# Fitting a Minibinder to a Universal Stress Protein

The site considered here, on a universal stress protein, mixes hydrophobic side chains with charged ones and polar backbone groups. Burying hydrophobic surface is favorable, but stripping water from a polar group is costly unless that group finds a new partner. A 69-residue minibinder must balance the two. All structures and binding effects below are computed predictions, not measurements.

Target sequence: MLKRILIAVDGSDHAHKALEQAVVLAESLKQPASLIIVHVNPSISLNEPALGVDLEARIAEEGQHIIQPVNELLAARSVHYETLLIAGDPVNEICRVAKDRSCDLIVMGTAGKSMLAEIVVGSVSHGVLKHAGCPVITVK

Starting binder: MNLNIMIALPLEDGPLYIEREGNKLTVKSEDPNFKKAIAEIKEKVKKFFEELMDDFKFDPDDLDFEFKQ

Predicted starting complex, target first:
């Protein structure tokens, strides 16, 4: 029984498609599932503590840019959702939140474009597929 | 869900990787006992899709399974 679905978003078209499919899935369930929309800002994991930089403000500004389309999509929907803006390694943080919040499913976009004609799984989605403790769906 | 998707199911013996293309499911595993447990694995995959697709017009028994290692 799906009760809690994590959706990872990064502002890409693939992530938006994944969110749309997760909403359709949640609306089709016999019992309502809640959504946890997560954006992980990887820039913080690459930076030393910067001289005088307000990291919380930077995370919030970038996070609002990513989350605004989520709020617009869900404004007319009856699904329960919350949003999380986190700094760190995306693979580790997505898997950690899924475990800590007892998520039953992770949904995320395939991050990549490819010069090959095949489906390309980005490094974040590949890492989540390998390390998550619950089922993971990637949407192209 | 009619999209081409990739699914990872975490099991005790390691993850199953499921690629869907239309009605074809390709199930992959690195578990050395994968071939010995195909019937059990098929039932677990069907159960997952039944729970996921219960409210969709989709019959899990119409899936064309392919098992690879």
């Amino acid at each position: 029984m799906l009760k809690r679905i994590l959706i990872a978003v990064d502002g890409s078209d693939h992530a938006h498609k994944a969110l749309e499919q997760a909403v359709v899935l949640a609306e089709s369930l016999k019992q309502p599932a809640s959504l946890i929309i997560v954006h992980v800002n990887p820039s913080i994991s690459l930076n030393e503590p910067a001289l005088g930089v307000d990291l919380e403000a930077r995370i919030a500004e970038e996070g609002q840019h990513i989350i605004q389309p989520v709020n617009e999509l869900l404004a007319a929907r009856s699904v329960h959702y919350e949003t999380l803006l986190i700094a760190g390694d995306p693979v580790n943080e997505i898997c950690r939140v899924a475990k800590d919040r007892s998520c039953d499913l992770i949904v995320m976009g395939t991050a990549g474009k490819s010069m090959l004609a095949e489906i390309v799984v980005g490094s974040v989605s590949h890492g989540v597929l390998k390390h998550a403790g619950c089922p993971v769906i990637t949407v192209k | 869900m009619n999209l081409n998707i990739m699914i990872a199911l975490p099991l005790e013996d390691g993850p199953l990787y499921i690629e869907r293309e239309g009605n074809k499911l390709t199930v992959k595993s690195e578990d050395p006992n994968f071939k010995k447990a195909i019937a059990e694995i098929k039932e677990k995959v069907k159960k997952f899709f039944e729970e996921l697709m219960d409210d969709f017009k989709f019959d899990p028994d119409d899936l064309d399974f392919e098992f690879k290692q």

Each design is made from the parent, the best sequence so far, and compared with it. Mutations always refer to the binder. The starting sequence cannot be placed on the target with confidence.

## Design 1: Phe48Tyr/Leu52Arg

Phe48Tyr/Leu52Arg, when placed in the parent, shifts predicted binding unfavorably. Both mutations make the binder's helix more polar, one adding a hydroxyl and the other a positive charge. Neither sequence has a reliable pose, so contacts cannot explain the loss. The parent is kept.

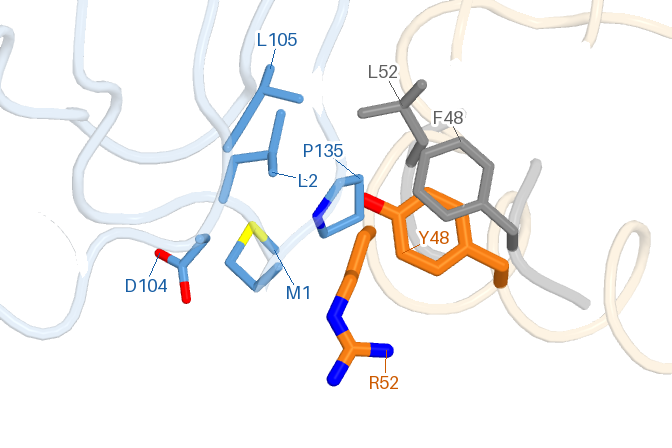
Phe48Tyr/Leu52Arg, with the old binder laid onto the new pose, shows old side chains in gray, new ones in orange, and target residues including Leu2, Leu105 and Pro135 in blue. Here and below, any dashes link polar atoms that lie close in one sampled model; some don't hold up in repeat predictions, and the text doesn't count them.

## Design 2: Leu3Phe/Ala8Ile

The binder is modified through Leu3Phe/Ala8Ile, and its predicted affinity falls. Loop position 3 gains an aromatic ring, while position 8, in the first strand, trades a methyl group for a branched chain. The docking remains uncertain, and neither mutation is retained.

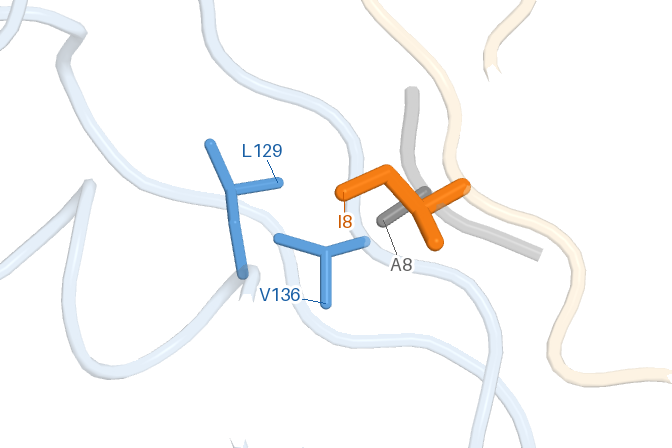
Ala8Ile is shown with target Leu129 and Val136.

## Design 3: Ile7Val/Phe48Ile

The sequence containing Ile7Val/Phe48Ile is predicted to bind more loosely. The first strand loses a methylene group and the helix an aromatic ring. Reduced hydrophobic surface is a possible cause, but there are no dependable contacts to check. The pair is dropped.

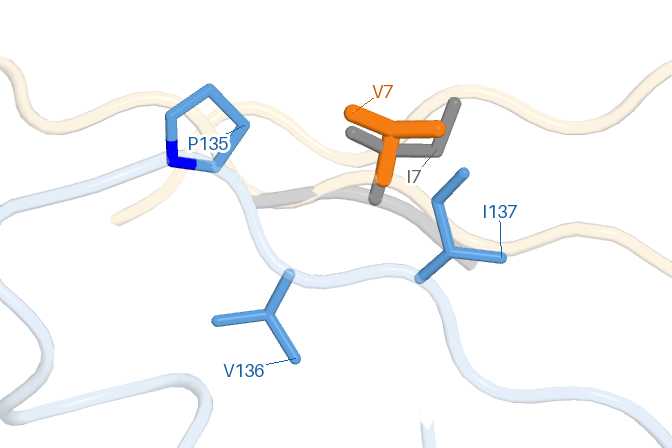
Ile7Val appears beside target Pro135, Val136 and Ile137.

## Design 4: Leu3Thr/Ala8Ile

The takeaway for Leu3Thr/Ala8Ile is that computed binding deteriorates, so the parent stands. Isoleucine at strand position 8 has now fared poorly with both an aromatic and a small polar residue at loop position 3. This casts suspicion on the isoleucine, although the complex remains poorly defined.

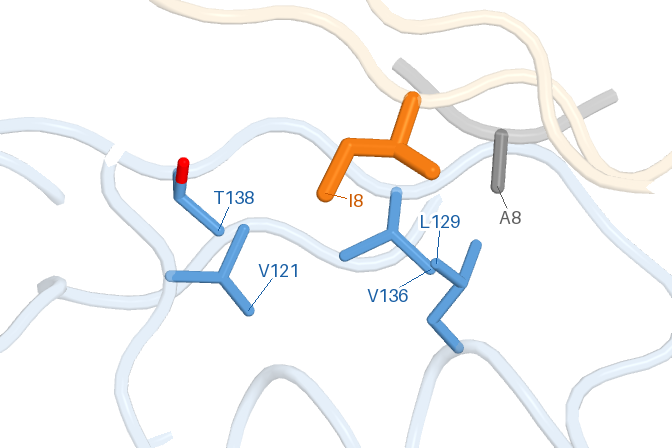
Ala8Ile is drawn with target Val121, Leu129, Val136 and Thr138.

## Design 5: Phe48Met/Leu52Phe

The Phe48Met/Leu52Phe variant is set against the parent, and its modelled binding is inferior. In effect, the aromatic ring moves one turn along the helix, leaving a flexible thioether behind. No trustworthy arrangement on the target emerges, and the variant is set aside.

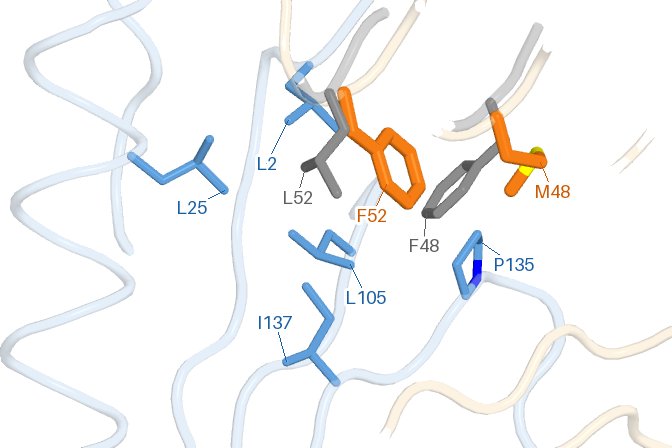
Phe48Met/Leu52Phe is shown with target Leu2, Leu25, Leu105, Pro135 and Ile137.

## Design 6: Pro10Lys/Phe48Leu

The predicted effect of Pro10Lys/Phe48Leu on binding, judged against the parent, is a reduction. A rigid proline in the first strand becomes long and charged, and the helix again loses a ring. With the binding mode unresolved, either could be responsible. Both are discarded.

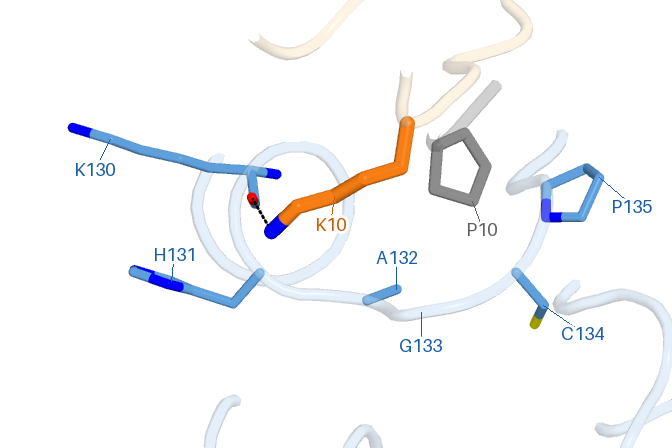
Pro10Lys appears with the target segment from Lys130 to Pro135.

## Design 7: Ala8Val/Pro10Tyr

Introducing Ala8Val/Pro10Tyr into the parent moves predicted binding in an unfavorable direction. Both first-strand positions grow. Valine, like isoleucine, branches at its β-carbon and generally suits strands, so strand propensity alone seems insufficient here. No reliable contacts offer more, and the parent remains.

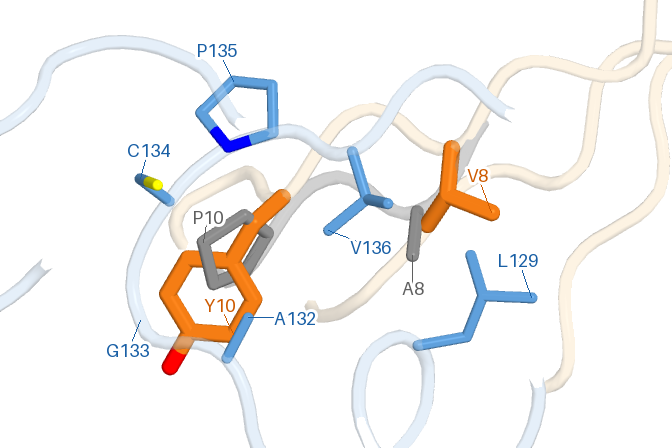
Ala8Val/Pro10Tyr is drawn with target Leu129 and Ala132 through Val136.

## Design 8: Met6Gln/Ile7Gly

With Met6Gln/Ile7Gly, the binder's computed affinity falls. Adjacent hydrophobic residues in the first strand give way to a polar amide and a flexible glycine. This may loosen the strand or remove useful packing, but the placement is too uncertain to tell. Neither is kept.

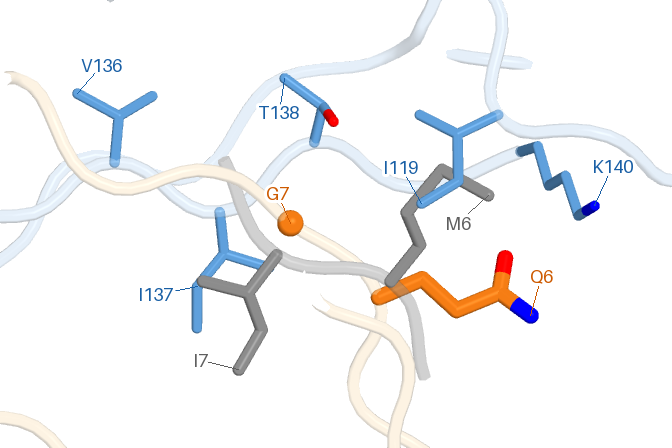
Met6Gln/Ile7Gly, with the old binder laid onto the new pose, appears with target Ile119, Val136, Ile137, Thr138 and Lys140.

## Design 9: Ile5Thr/Leu52Tyr

The sequence containing Ile5Thr/Leu52Tyr is expected to bind about as tightly as the parent. The first strand and the helix each gain a hydroxyl, still without a settled pose. The mutations may be individually harmless or may offset each other. The parent is unchanged.

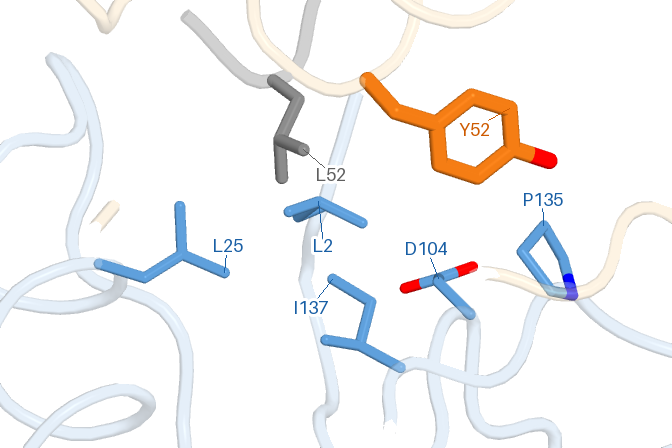
Leu52Tyr is shown with target Leu2, Leu25, Asp104, Pro135 and Ile137.

## Design 10: Met1Gly/Phe48Tyr

For Met1Gly/Phe48Tyr, the upshot is that predicted binding deteriorates, and the pair is rejected. The amino terminus loses its side chain, and the helix gains a phenol. Contacts remain unassignable, but every replacement of Phe48 has accompanied a loss, suggesting that phenylalanine is useful there.

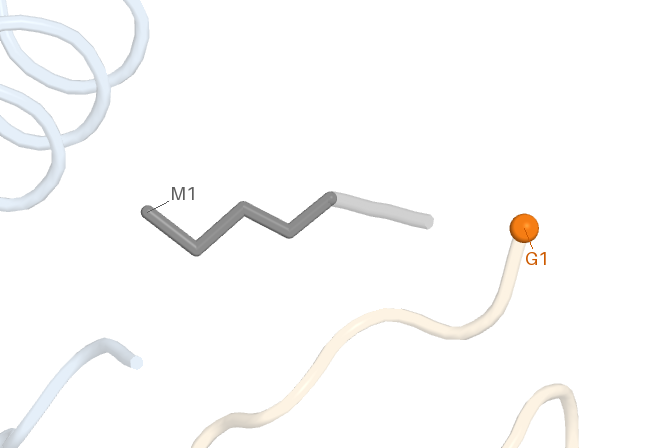
Met1Gly is shown with the old binder laid onto the new pose and no target residue close enough to draw.

## Design 11: Pro10Tyr/Leu52Ala

Compared with the parent, the Pro10Tyr/Leu52Ala variant has inferior computed binding. Bulk is added to the first strand and removed from the helix, with no credible docking to show which matters. The starting sequence is still the parent.

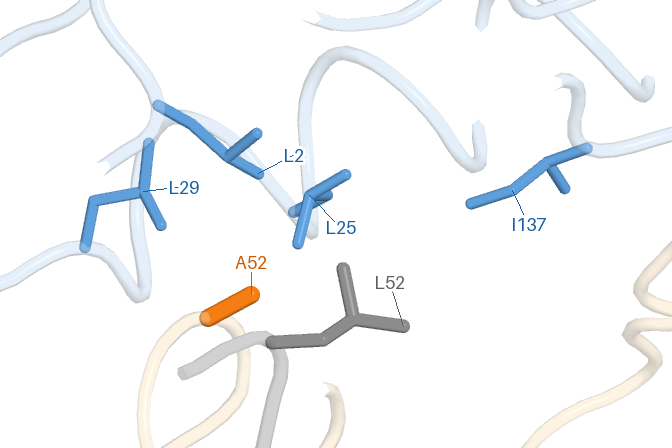
Leu52Ala appears with target Leu2, Leu25, Leu29 and Ile137.

## Design 12: Ala8Ser/Lys28Phe

The predicted effect of Ala8Ser/Lys28Phe on binding is an improvement, and the binder now takes a well-defined position. The backbone of binder Ser8 hydrogen-bonds to that of target Val136, as paired strands do. Ser8 also rests against target Leu129 and hydrogen-bonds to its backbone. In the binder's third strand, Phe28 lies against target Met115 and Leu116.

A small hydroxyl-bearing residue plausibly suits position 8 better than valine or isoleucine, while a phenyl ring suits hydrophobic neighbors better than lysine does. The contributions cannot be separated, and both mutations pass into the new parent.

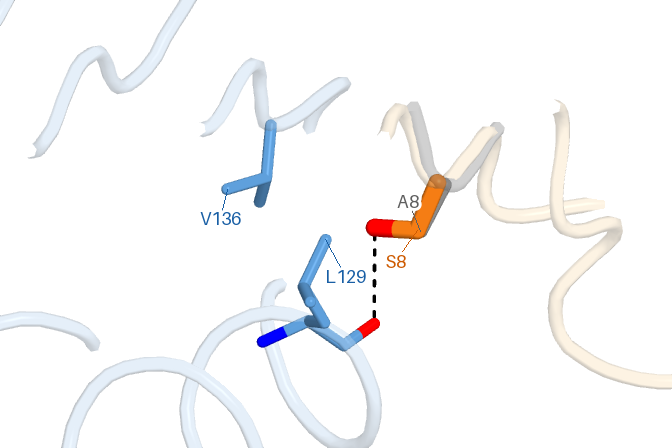
Ala8Ser is shown with target Leu129 and Val136.

## Design 13: Met6Ser/Tyr17Glu

Met6Ser/Tyr17Glu, when placed in the parent, shifts predicted binding sharply for the worse. In the parent, Met6 in the first strand and Tyr17 in the second both contact target Met115 and Leu129, and the Met6 backbone pairs with target Thr138. After mutation, the defined pose is lost. A short alcohol and a carboxylate probably cover this hydrophobic patch poorly, and neither is carried forward.

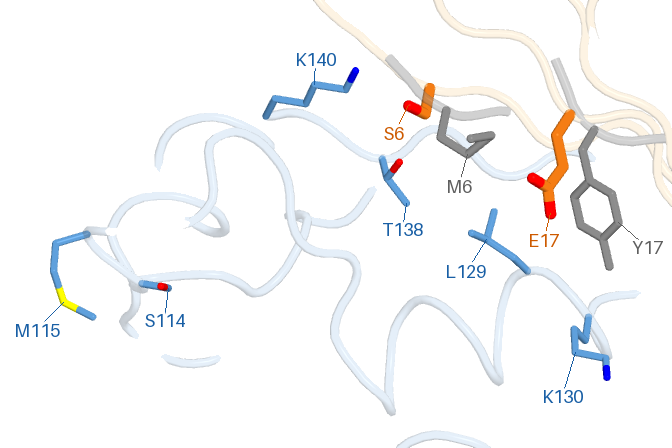
Met6Ser/Tyr17Glu is drawn with target residues including Met115, Leu129 and Thr138.

## Design 14: Met6Leu/Val45Ile

The binder is modified through Met6Leu/Val45Ile, and its predicted affinity rises. Leu6 preserves methionine's contacts with target Met115 and Leu129 and its backbone hydrogen bonding to Thr138. Helix position 45 has no persistent target contact before or after. Elsewhere, binder Asn4 loses contact with target Lys140, and binder Asp55 loses its hydrogen bond to target Ser28.

These contacts do not explain the gain. Leucine's lower flexibility or better internal packing by isoleucine might contribute. This design becomes the parent.

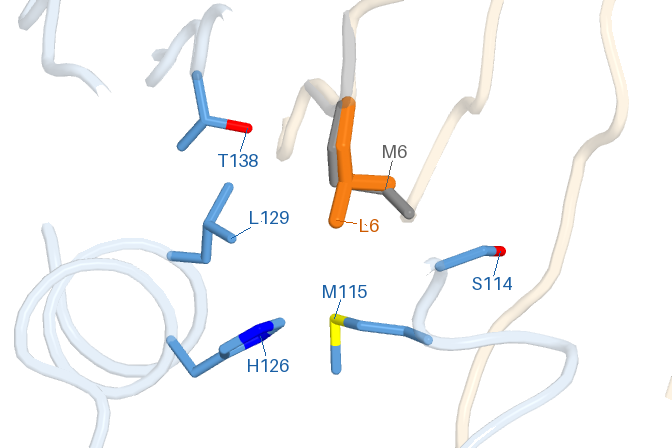
Met6Leu appears with target Ser114, Met115, His126, Leu129 and Thr138.

## Design 15: Ile5Leu/Glu51Leu

The sequence containing Ile5Leu/Glu51Leu is predicted to bind more tightly. In the first strand, Leu5 keeps isoleucine's contacts with target Ile137 and Val139 but not Thr138. In the helix, Glu51 only grazes target Met1, Leu2 and Leu29, whereas Leu51 settles against Leu2.

Replacing a charge near hydrophobic side chains may help, although the effect is not isolated. The gain comes despite a lost salt bridge between binder Asp54 and target Lys30, and both mutations are retained.

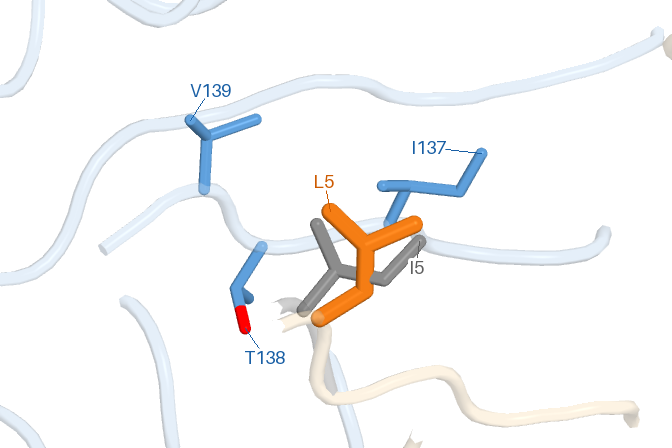
Ile5Leu is shown with target Ile137, Thr138 and Val139.

## Design 16: Ile7Val/Glu19Arg

The takeaway for Ile7Val/Glu19Arg is that computed binding holds roughly steady. Either residue at position 7 touches target Ile137. In the second strand, Glu19 hydrogen-bonds to target Ser114, whereas Arg19 forms a salt bridge with target Glu118, hydrogen-bonds to the Ala117 backbone and leans on Ile119.

Binder Leu6 also reaches target Ile119, and binder Phe28 reaches target Ala117 and Glu118, while binder Leu5 leaves target Val139. The cost of desolvating and ordering arginine may cancel the benefit: added contacts need not improve predicted affinity. The parent is kept.

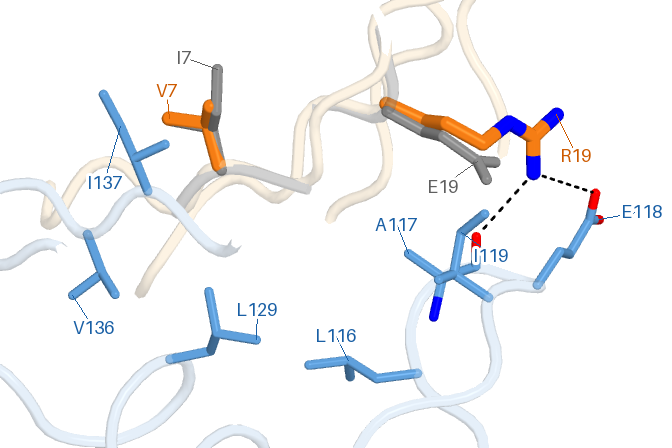
Ile7Val/Glu19Arg is drawn with target residues including Ala117, Glu118, Ile119 and Ile137.

## Design 17: Met53Tyr/Phe56Gln

The Met53Tyr/Phe56Gln variant is set against the parent, and its modelled binding is superior. Helix position 53 makes no lasting target contact with either side chain. In the following loop, Phe56 is likewise unengaged, but Gln56 hydrogen-bonds to target Ser28. Binder Ile7 meanwhile loses contact with target Ile137.

Exchanging a hydrophobic ring for an amide with a polar partner is a reasonable explanation, though Tyr53 could act indirectly. Both enter the parent.

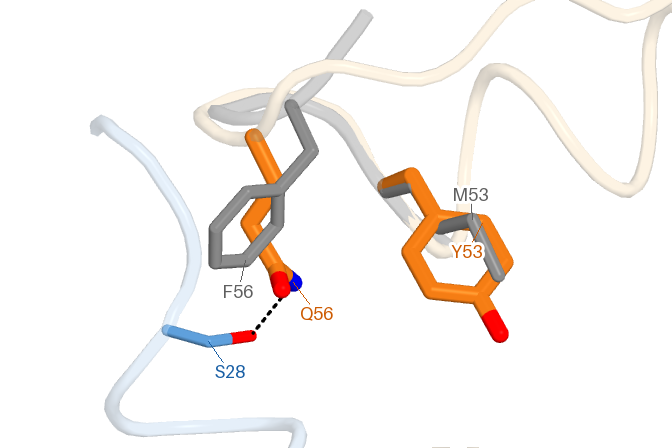
Met53Tyr/Phe56Gln appears with target Ser28.

## Design 18: Leu3Glu/Glu19Asp

The predicted effect of Leu3Glu/Glu19Asp on binding, judged against the parent, is an improvement. Loop residue Leu3 touches target Gln21, whereas Glu3 has no stable partner. Position 19 gives up its hydrogen bond to target Ser114 and its packing against Ser114 and Leu116, and instead meets Ile119 and forms a salt bridge with Lys140.

Nearby contacts rearrange. The backbone of binder Asn4 pairs with that of target Lys140. Binder Leu6 and Tyr17 leave target Met115 for Ile119 and Leu116, respectively, and binder Thr26 leaves target Leu116. The shorter acid may help extend the strand pairing, but Glu3 may share the credit. Both are kept.

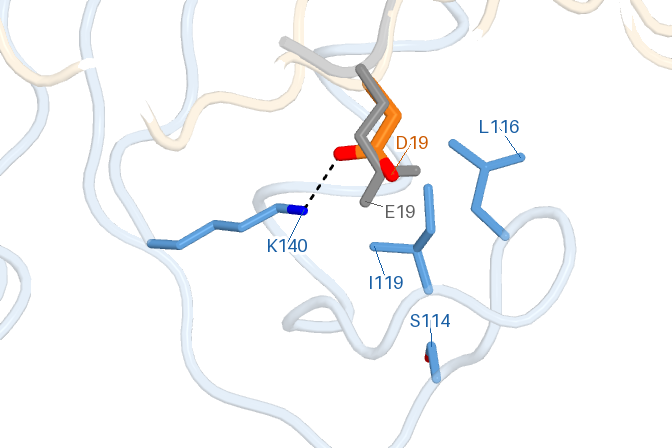
Glu19Asp is shown with target Ser114, Leu116, Ile119 and Lys140.

## The resulting binder

Design 18 is the best overall, with a confidently modelled interface and far better predicted binding than the start. It carries Leu3Glu/Ile5Leu/Met6Leu/Ala8Ser/Glu19Asp/Lys28Phe/Val45Ile/Glu51Leu/Met53Tyr/Phe56Gln.

Final sequence: MNENLLISLPLEDGPLYIDREGNKLTVFSEDPNFKKAIAEIKEKIKKFFELLYDDQKFDPDDLDFEFKQ

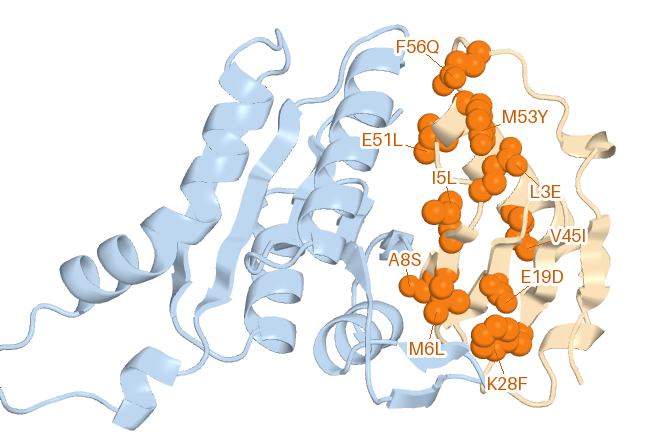
The final complex shows the target in pale blue and the binder in pale orange, with side chains that differ from the start as orange spheres.

## What this target wants from a binder

The predictions favor strand pairing flanked by hydrophobic packing. Binder Asn4, Leu6 and Ser8 pair through their backbones with target Lys140, Thr138 and Val136. Leucine suits binder position 5, against target Ile137 and Val139, and position 6, against target Ile119 and Leu129. Position 8 favors a small hydrogen-bonding side chain, and binder Pro10 fits against target Gly133 through Pro135.

Aromatic residues at binder positions 17 and 28 cover the region around target Leu116. From the helix, Phe48 meets target Leu105, Pro135 and Ile137, and Leu52 meets target Leu25 and Ile137. Polar residues are favored where they find partners: a short acid at position 19 for target Lys140, and an amide at 56 for target Ser28.

Because mutations come in pairs, individual preferences remain inferences. With that caution, the predictions favor keeping Pro10 and Phe48, avoiding β-branched hydrophobic residues at position 8, and above all avoiding the joint replacement of positions 6 and 17 with small polar or charged side chains.